Q: The target is alkylhydroperoxidase: MMERISLSNVGDTKFQKLLGHNSDILHSWSTLEDTLYNTGTLSAELKEQVRRTLAYGNECPYCMAKGRPDDVQKAEEIGVAVTFAHTFVHDRKAIDDTMFHVLKQYWTEKEIVELCAYVCFITASQQLGFLFQLQPN

The starting nanobody, numbered sequentially like the target, is: QVQLQESGGGLVQAGGSLRLSCAASGYTDDIIRNGWYRQAPGKEREFVAAILRGGKTNYADSVKGRFTISRDNAKNTVYLQMNSLKPEDTAVYYCAAVELLGLRFNTYWGQGTQVTVSS

Folding the sequences together gives this model.
């Protein structure tokens, strides 16, 4: 399947080249991505497992090609984060106050904001991949 | 399915102590969090205490220092030791268990046990 929009010459990855049709959008998107990836306290492993979980729920072929989430998570907190992300993308109405009581036992409010911002940002990116039918390399 | 049964409620004078028990039965292998909530007449159910599978505890500010949650894994039983009880602690106390299974959170509730603190 071909992508629905041709890739621009601006950017390094296929995803960046799609956004590169508007360099201001690409710049702002990449700056936020860098912030969410590099400045918080949530581990890189947690973020990767969440990203893989969301990719399948958001149906982005490019994103899915980077791998499946692990069947068994290395730490309980990663399993909680993955389950939260899975609920977000598949059954959003099941996210309620009881679920946030669980989250608050693992993380500070600052870290929960980081997790939620990451989940929403990755979802937005992967939904663009779905809309454009971005294919793996 | 998990079933939860509270016990140990009753009438106690202010300043006294009471120990609640929550016995779990059924498939409990995927329970990650046990907790206690309470509901006074005309009020919403409020959080009291919780304990994670790994032992980390959390308490509402109103009970911190007076109440202690603990778990006996061999008996599948969670306890709430309530010391220095006040009339404001009067409520129906509910235990809860959170299961993480199949990428879902499920919460199971007990039927409740009455705690009444007289002045």
């Amino acid at each position: 399947m071909m992508e629905r929009i041709s890739l621009s010459n601006v950017g390094d990855t296929k995803f960046q080249k799609l956004l590169g049709h508007n360099s201001d959008i690409l710049h702002s998107w990449s700056t936020l991505e860098d912030t969410l990836y590099n400045t918080g306290t949530l581990s890189a492993e947690l973020k990767e497992q969440v990203r893989r979980t969301l990719a399948y729920g958001n149906e982005c072929p490019y994103c899915m090609a980077k791998g499946r989430p692990d069947d068994v998570q290395k730490a309980e907190e990663i399993g909680v984060a993955v389950t939260f992300a899975h609920t977000f993308v598949h059954d959003r109405k099941a996210i309620d106050d009881t679920m946030f009581h669980v989250l608050k036992q693992y993380w500070t409010e600052k870290e929960i904001v980081e997790l939620c911002a990451y989940v929403c940002f990755i979802t937005a990116s992967q939904q663009l991949g779905f809309l454009f039918q971005l294919q793996p390399n | 399915q998990v079933q939860l049964q509270e016990s140990g409620g009753g009438l106690v004078q202010a300043g006294g102590s009471l120990r609640l028990s929550c016995a779990a039965s059924g498939y409990t292998d995927d329970i990650i969090r046990n907790g206690w909530y309470r509901q006074a007449p005309g009020k919403e159910r409020e959080f009291v205490a919780a304990i994670l599978r790994g032992g980390k505890t959390n308490y509402a500010d109103s009970v911190k220092g007076r109440f202690t949650i603990s778990r006996d894994n061999a008996k599948n039983t969670v306890y709430l030791q309530m010391n220095s009880l006040k009339p404001e602690d009067t409520a129906v106390y509910y235990c809860a268990a959170v299961e993480l299974l199949g990428l879902r959170f499920n919460t199971y509730w007990g039927q409740g046990t009455q705690v009444t603190v007289s002045s």

A: All structures and binding outcomes here come from computed models of the complex, not from measurements.

Q: Is it correct to say that the nanobody's Leu103Glu mutant outperforms the starting design?

A: No, it is predicted to underperform badly, so the start remains the incumbent. Leu103 in CDR3 rests against target His86 and hydrogen-bonds to it through its own backbone. With glutamate, no reliable pose emerges. A charge probably suits this spot less than a nonpolar side chain does.

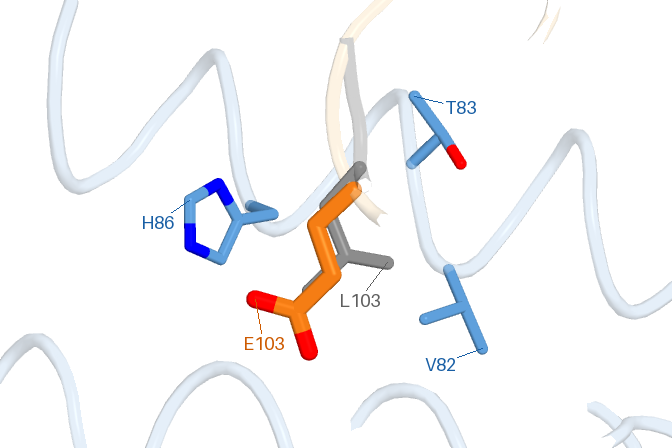
Leu103Glu, with the old side chain gray, the new one orange, and target Val82, Thr83 and His86 blue. The close-ups each come from a single predicted structure, whose polar contacts are dashed; some don't hold up in repeat predictions, and the text doesn't count them.

Q: How should Ala50Asn with Val98Trp rank against the incumbent?

A: Far below it in predicted binding. The backbone of CDR2's Ala50 hydrogen-bonds to target Gln105, and CDR3's Val98 touches target Val102. The mutant cannot be placed with confidence. Both side chains grow, so crowding is plausible, but neither edit can be singled out.

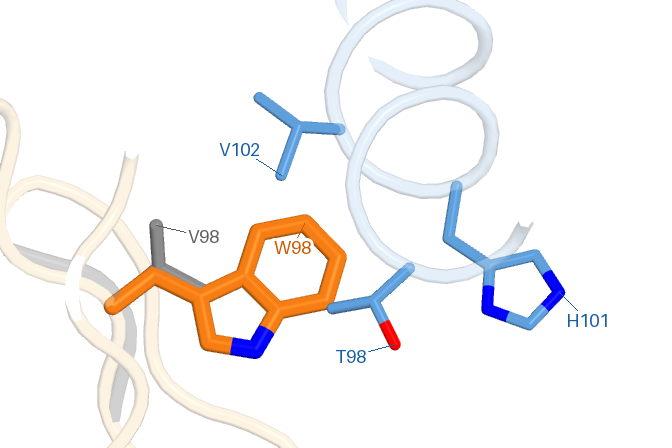
Val98Trp, overlaid on the earlier pose, with target Thr98, His101 and Val102.

Q: Consider Arg33Phe. Does it raise, lower or preserve binding?

A: It raises predicted binding greatly, and this mutant becomes the incumbent. Arg33 in CDR1 lies against target His101 and Val102 and hydrogen-bonds to Gln105. Phenylalanine gives up that bond and packs against all three. A rigid, uncharged ring seems to fit this patch better, even though binder Ile32 and Lys56 each lose a contact.

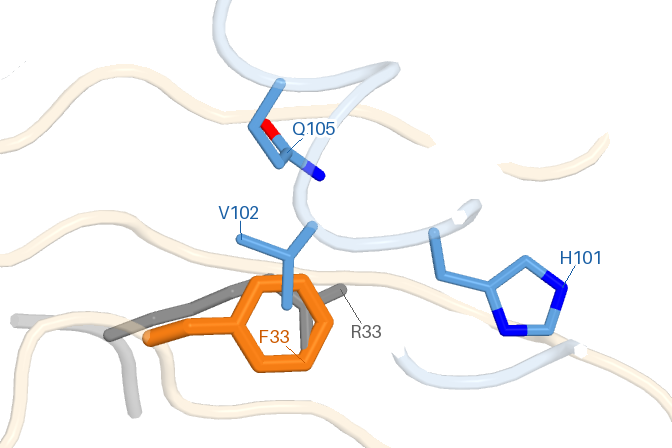
Arg33Phe with target His101, Val102 and Gln105.

Q: With Asn58Thr and Leu103Ile, does the nanobody still hold on as well?

A: No, it is predicted to hold on less well, and both edits are dropped. In CDR2, Asn58 only grazes target Lys104 and Gln105, whereas threonine hydrogen-bonds to Gln105. Ile103 keeps target His86 and adds Val82, but binder Leu100 loses target Val80. Isoleucine branches nearer the backbone, which may shift CDR3.

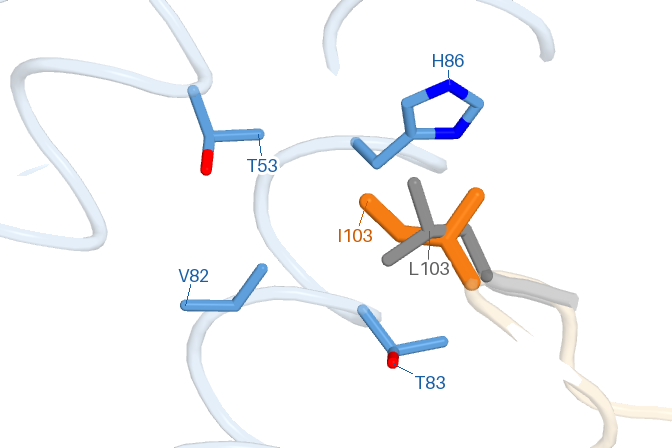
Leu103Ile with target Val82, Thr83 and His86.

Q: Rate Lys56Asn as positive, negative or null for affinity.

A: Null, by prediction, so the incumbent stays. Lys56 in CDR2 hydrogen-bonds to the backbone of target Gln105, while asparagine hardly reaches that residue. The bond appears dispensable.

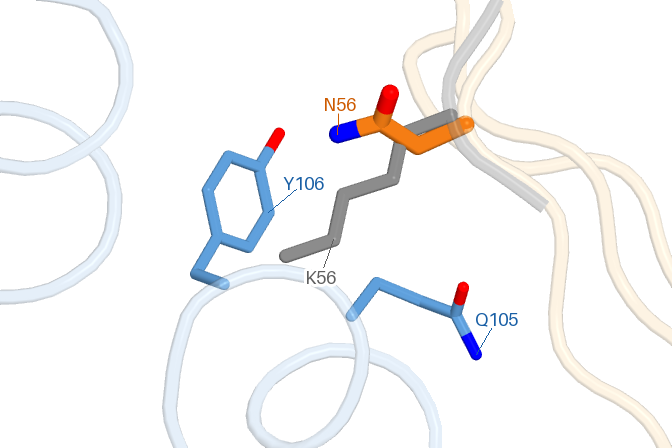
Lys56Asn with target Gln105 and Tyr106.

Q: Does Asn58Arg show enhanced affinity over the incumbent?

A: No, its computed affinity is comparable, and it is not kept. Arginine turns a glancing contact into a hydrogen bond to the target's Lys104 backbone and packing against Gln105. Elsewhere, binder Ile32 and Phe33 gain target Tyr106, but Phe33 loses target His101 and binder Val98 loses target Val102. Such gains and losses may cancel.

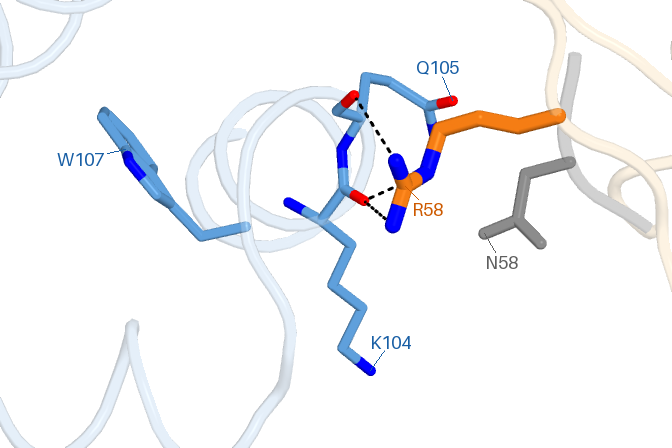
Asn58Arg with target Lys104, Gln105 and Trp107.

Q: Is it correct to say that Asn58Thr alone outperforms the incumbent?

A: No, predicted performance is on par, so Asn58 stays. Threonine again hydrogen-bonds to target Gln105 and packs against it, without evident benefit. This points to Leu103Ile as the likely cause of the earlier pair's decline.

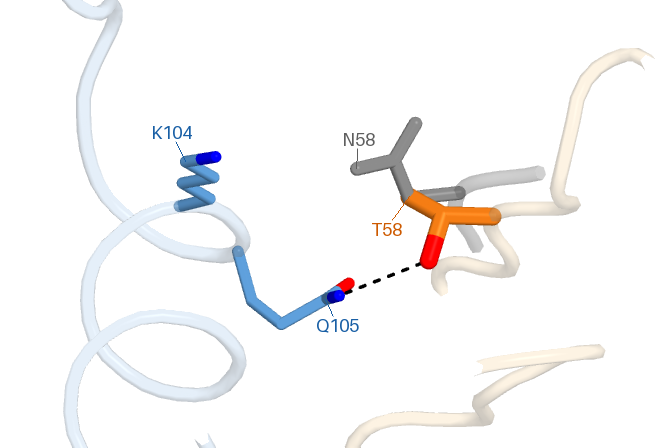
Asn58Thr with target Lys104 and Gln105.

Q: How should Leu100Lys with Phe105Asn be ranked?

A: Far below the incumbent in modelled binding. In CDR3, Leu100 covers target Val80 and Thr83, and Phe105 meets both of those plus Phe84 and Met99. The mutant has no trustworthy pose. Polar side chains probably cover this largely hydrophobic helical surface poorly, though each edit's share is unknown.

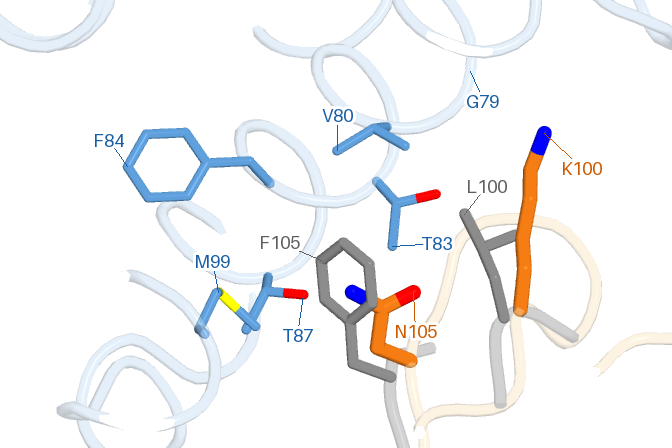
Leu100Lys and Phe105Asn with target Val80, Thr83, Phe84 and Met99.

Q: Consider Lys56Arg with Phe105Ile. Do they raise, lower or preserve binding?

A: They preserve it in the prediction, and are not carried forward. Arg56 keeps the bond to the target's Gln105 backbone. Ile105 retains target Thr83 and trades Val80, Phe84 and Met99 for Val102. CDR1 gains contact with target Tyr106, while binder Phe33, Tyr37 and Phe47 lose contacts with target His101. Binder position 105 may need nonpolar bulk more than a ring.

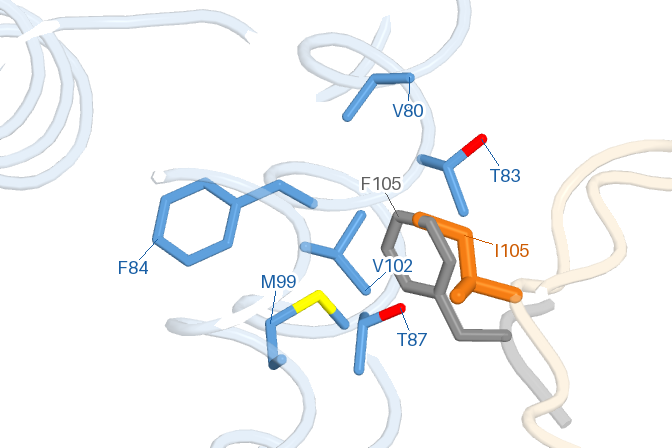
Phe105Ile with target Val80, Thr83, Phe84, Met99 and Val102.

Q: With Leu52Asn and Gly102Asn, does the nanobody still hold on as well?

A: Yes, and it is predicted to hold on better, making this the new incumbent. Leu52 in CDR2 lies against target Gln105 and Tyr106. Asparagine leaves Tyr106 but stays against Gln105 and hydrogen-bonds to its backbone. Binder Lys56 now bonds to Gln105 through its own backbone, and binder Asn58 gains a bond to the target's Lys104 backbone. CDR3 position 102 makes no steady contact before or after. The contacts suggest Asn52 is responsible, but an effect of Asn102 on loop shape cannot be excluded.

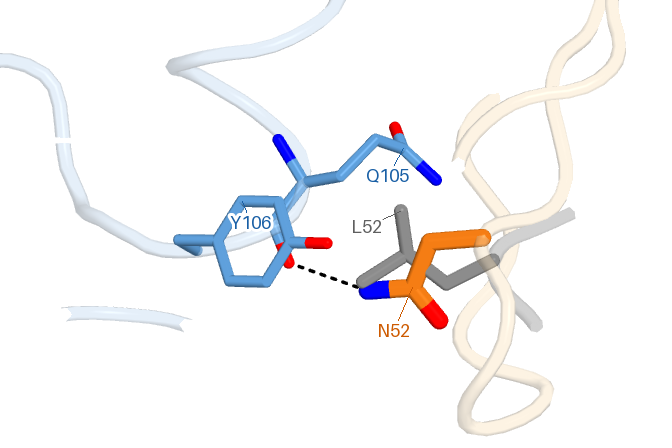
Leu52Asn with target Gln105 and Tyr106.

Q: Rate Phe33Tyr as positive, negative or null for affinity.

A: Most likely null, according to the model, so Phe33 stays. Both rings sit against target His101, Val102 and Gln105, and the added hydroxyl seems to contribute little.

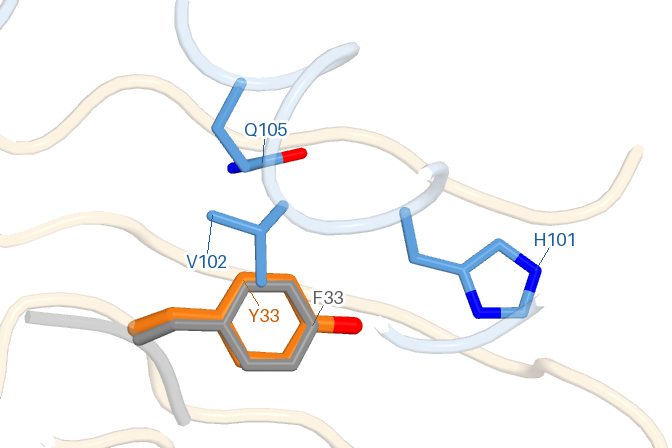
Phe33Tyr with target His101, Val102 and Gln105.

Q: Does Lys56Asn enhance affinity in this newer incumbent?

A: No, expected affinity is comparable, and Lys56 stays. Lysine touches target Gln105 and bonds to it through its own backbone, whereas asparagine bonds to the backbone of Gln105. Binder Asn52 also gains contact with target Tyr106. The two arrangements appear equivalent.

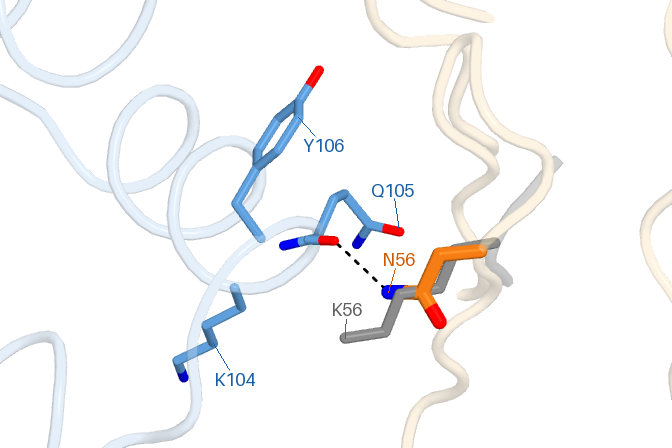
Lys56Asn with target Lys104, Gln105 and Tyr106.

Q: Is it correct to say that Arg53Thr with Thr107Tyr outperforms the incumbent?

A: No, computed performance is on par, and neither edit is kept. In CDR2, Arg53's salt bridge to target Glu76 becomes a hydrogen bond from threonine. In CDR3, Tyr107 leans on target Thr98, which Thr107 only brushes. Either the salt bridge matters little or the new packing offsets its loss.

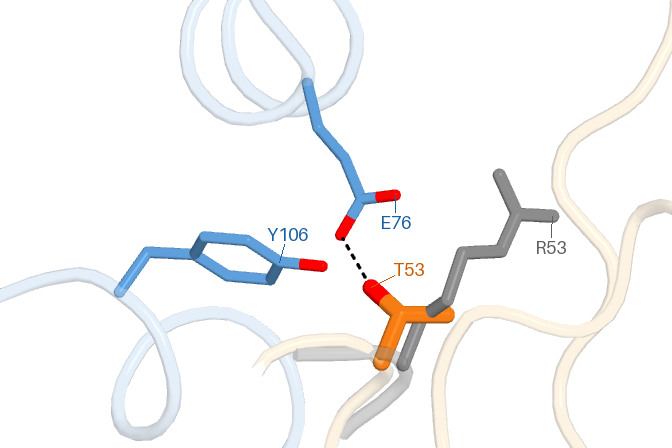
Arg53Thr with target Glu76 and Tyr106.

Q: Where does Ala50Asn with Leu103Tyr rank?

A: Far below the incumbent in predicted binding. Asn50 hydrogen-bonds to target Gln105, which alanine now scarcely meets, but binder Asn58 loses its hold on that residue. Tyr103 touches target Val82 and His86 but lacks leucine's backbone bond to His86. Either edit could be responsible, since both positions also change in earlier mutants that fare poorly.

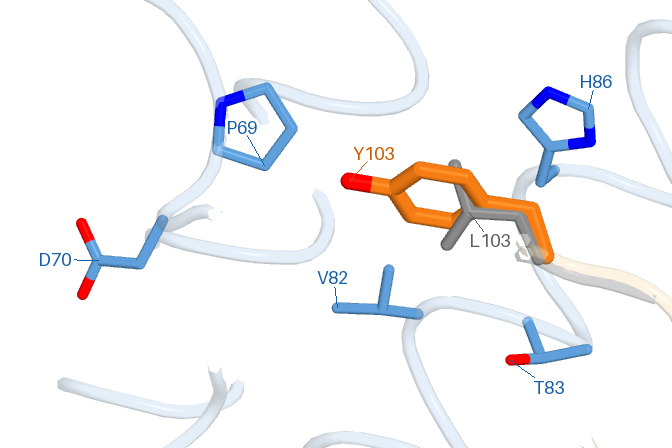
Leu103Tyr with target Val82, Thr83 and His86.

Q: Consider Lys56Ser. Does it raise, lower or preserve binding?

A: It preserves predicted binding, so the incumbent stands. Serine loses lysine's packing against target Gln105 but keeps the backbone hydrogen bond, which needs no long side chain.

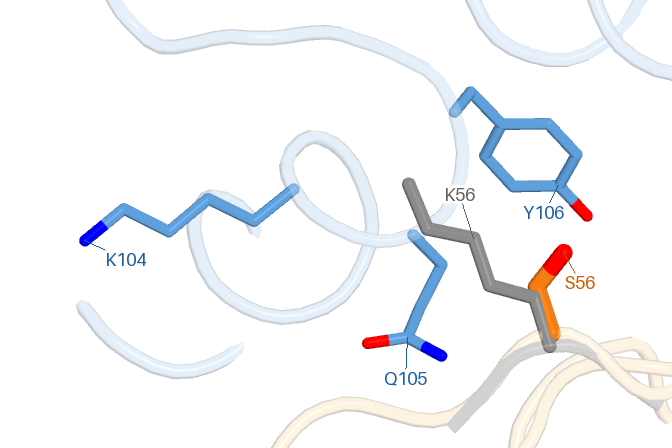
Lys56Ser with target Lys104, Gln105 and Tyr106.

Q: Which design is best overall?

A: The one carrying Arg33Phe, Leu52Asn and Gly102Asn, which has a confidently modelled interface and is predicted to bind far better than the start: QVQLQESGGGLVQAGGSLRLSCAASGYTDDIIFNGWYRQAPGKEREFVAAINRGGKTNYADSVKGRFTISRDNAKNTVYLQMNSLKPEDTAVYYCAAVELLNLRFNTYWGQGTQVTVSS

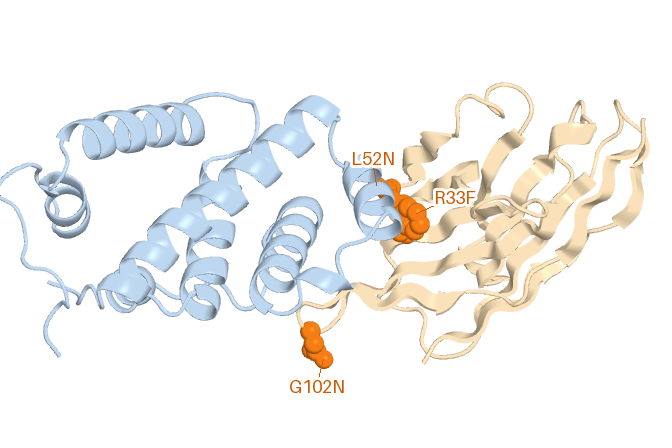
The final complex, with the target pale blue, the binder pale orange and the changed side chains as orange spheres.

Q: What does this target want from a binder?

A: The predictions favor an aromatic ring, phenylalanine or tyrosine, at binder position 33, against target His101, Val102 and Gln105. They also favor binder Asn52 bonding to the Gln105 backbone, though it is only seen together with Asn102.

In CDR3 they favor nonpolar side chains: Val98 against target Val102, Leu100 and Phe105 over target Val80 and Thr83, and Leu103 against target His86. Binder position 56 tolerates several polar residues, as does 58 before Asn52 is introduced, and an extra hydrogen bond alone promises no gain.

They argue against glutamate at binder position 103, and probably isoleucine and tyrosine too. On the evidence of paired edits, they also discourage enlarging Ala50 and Val98, or making positions 100 and 105 both polar.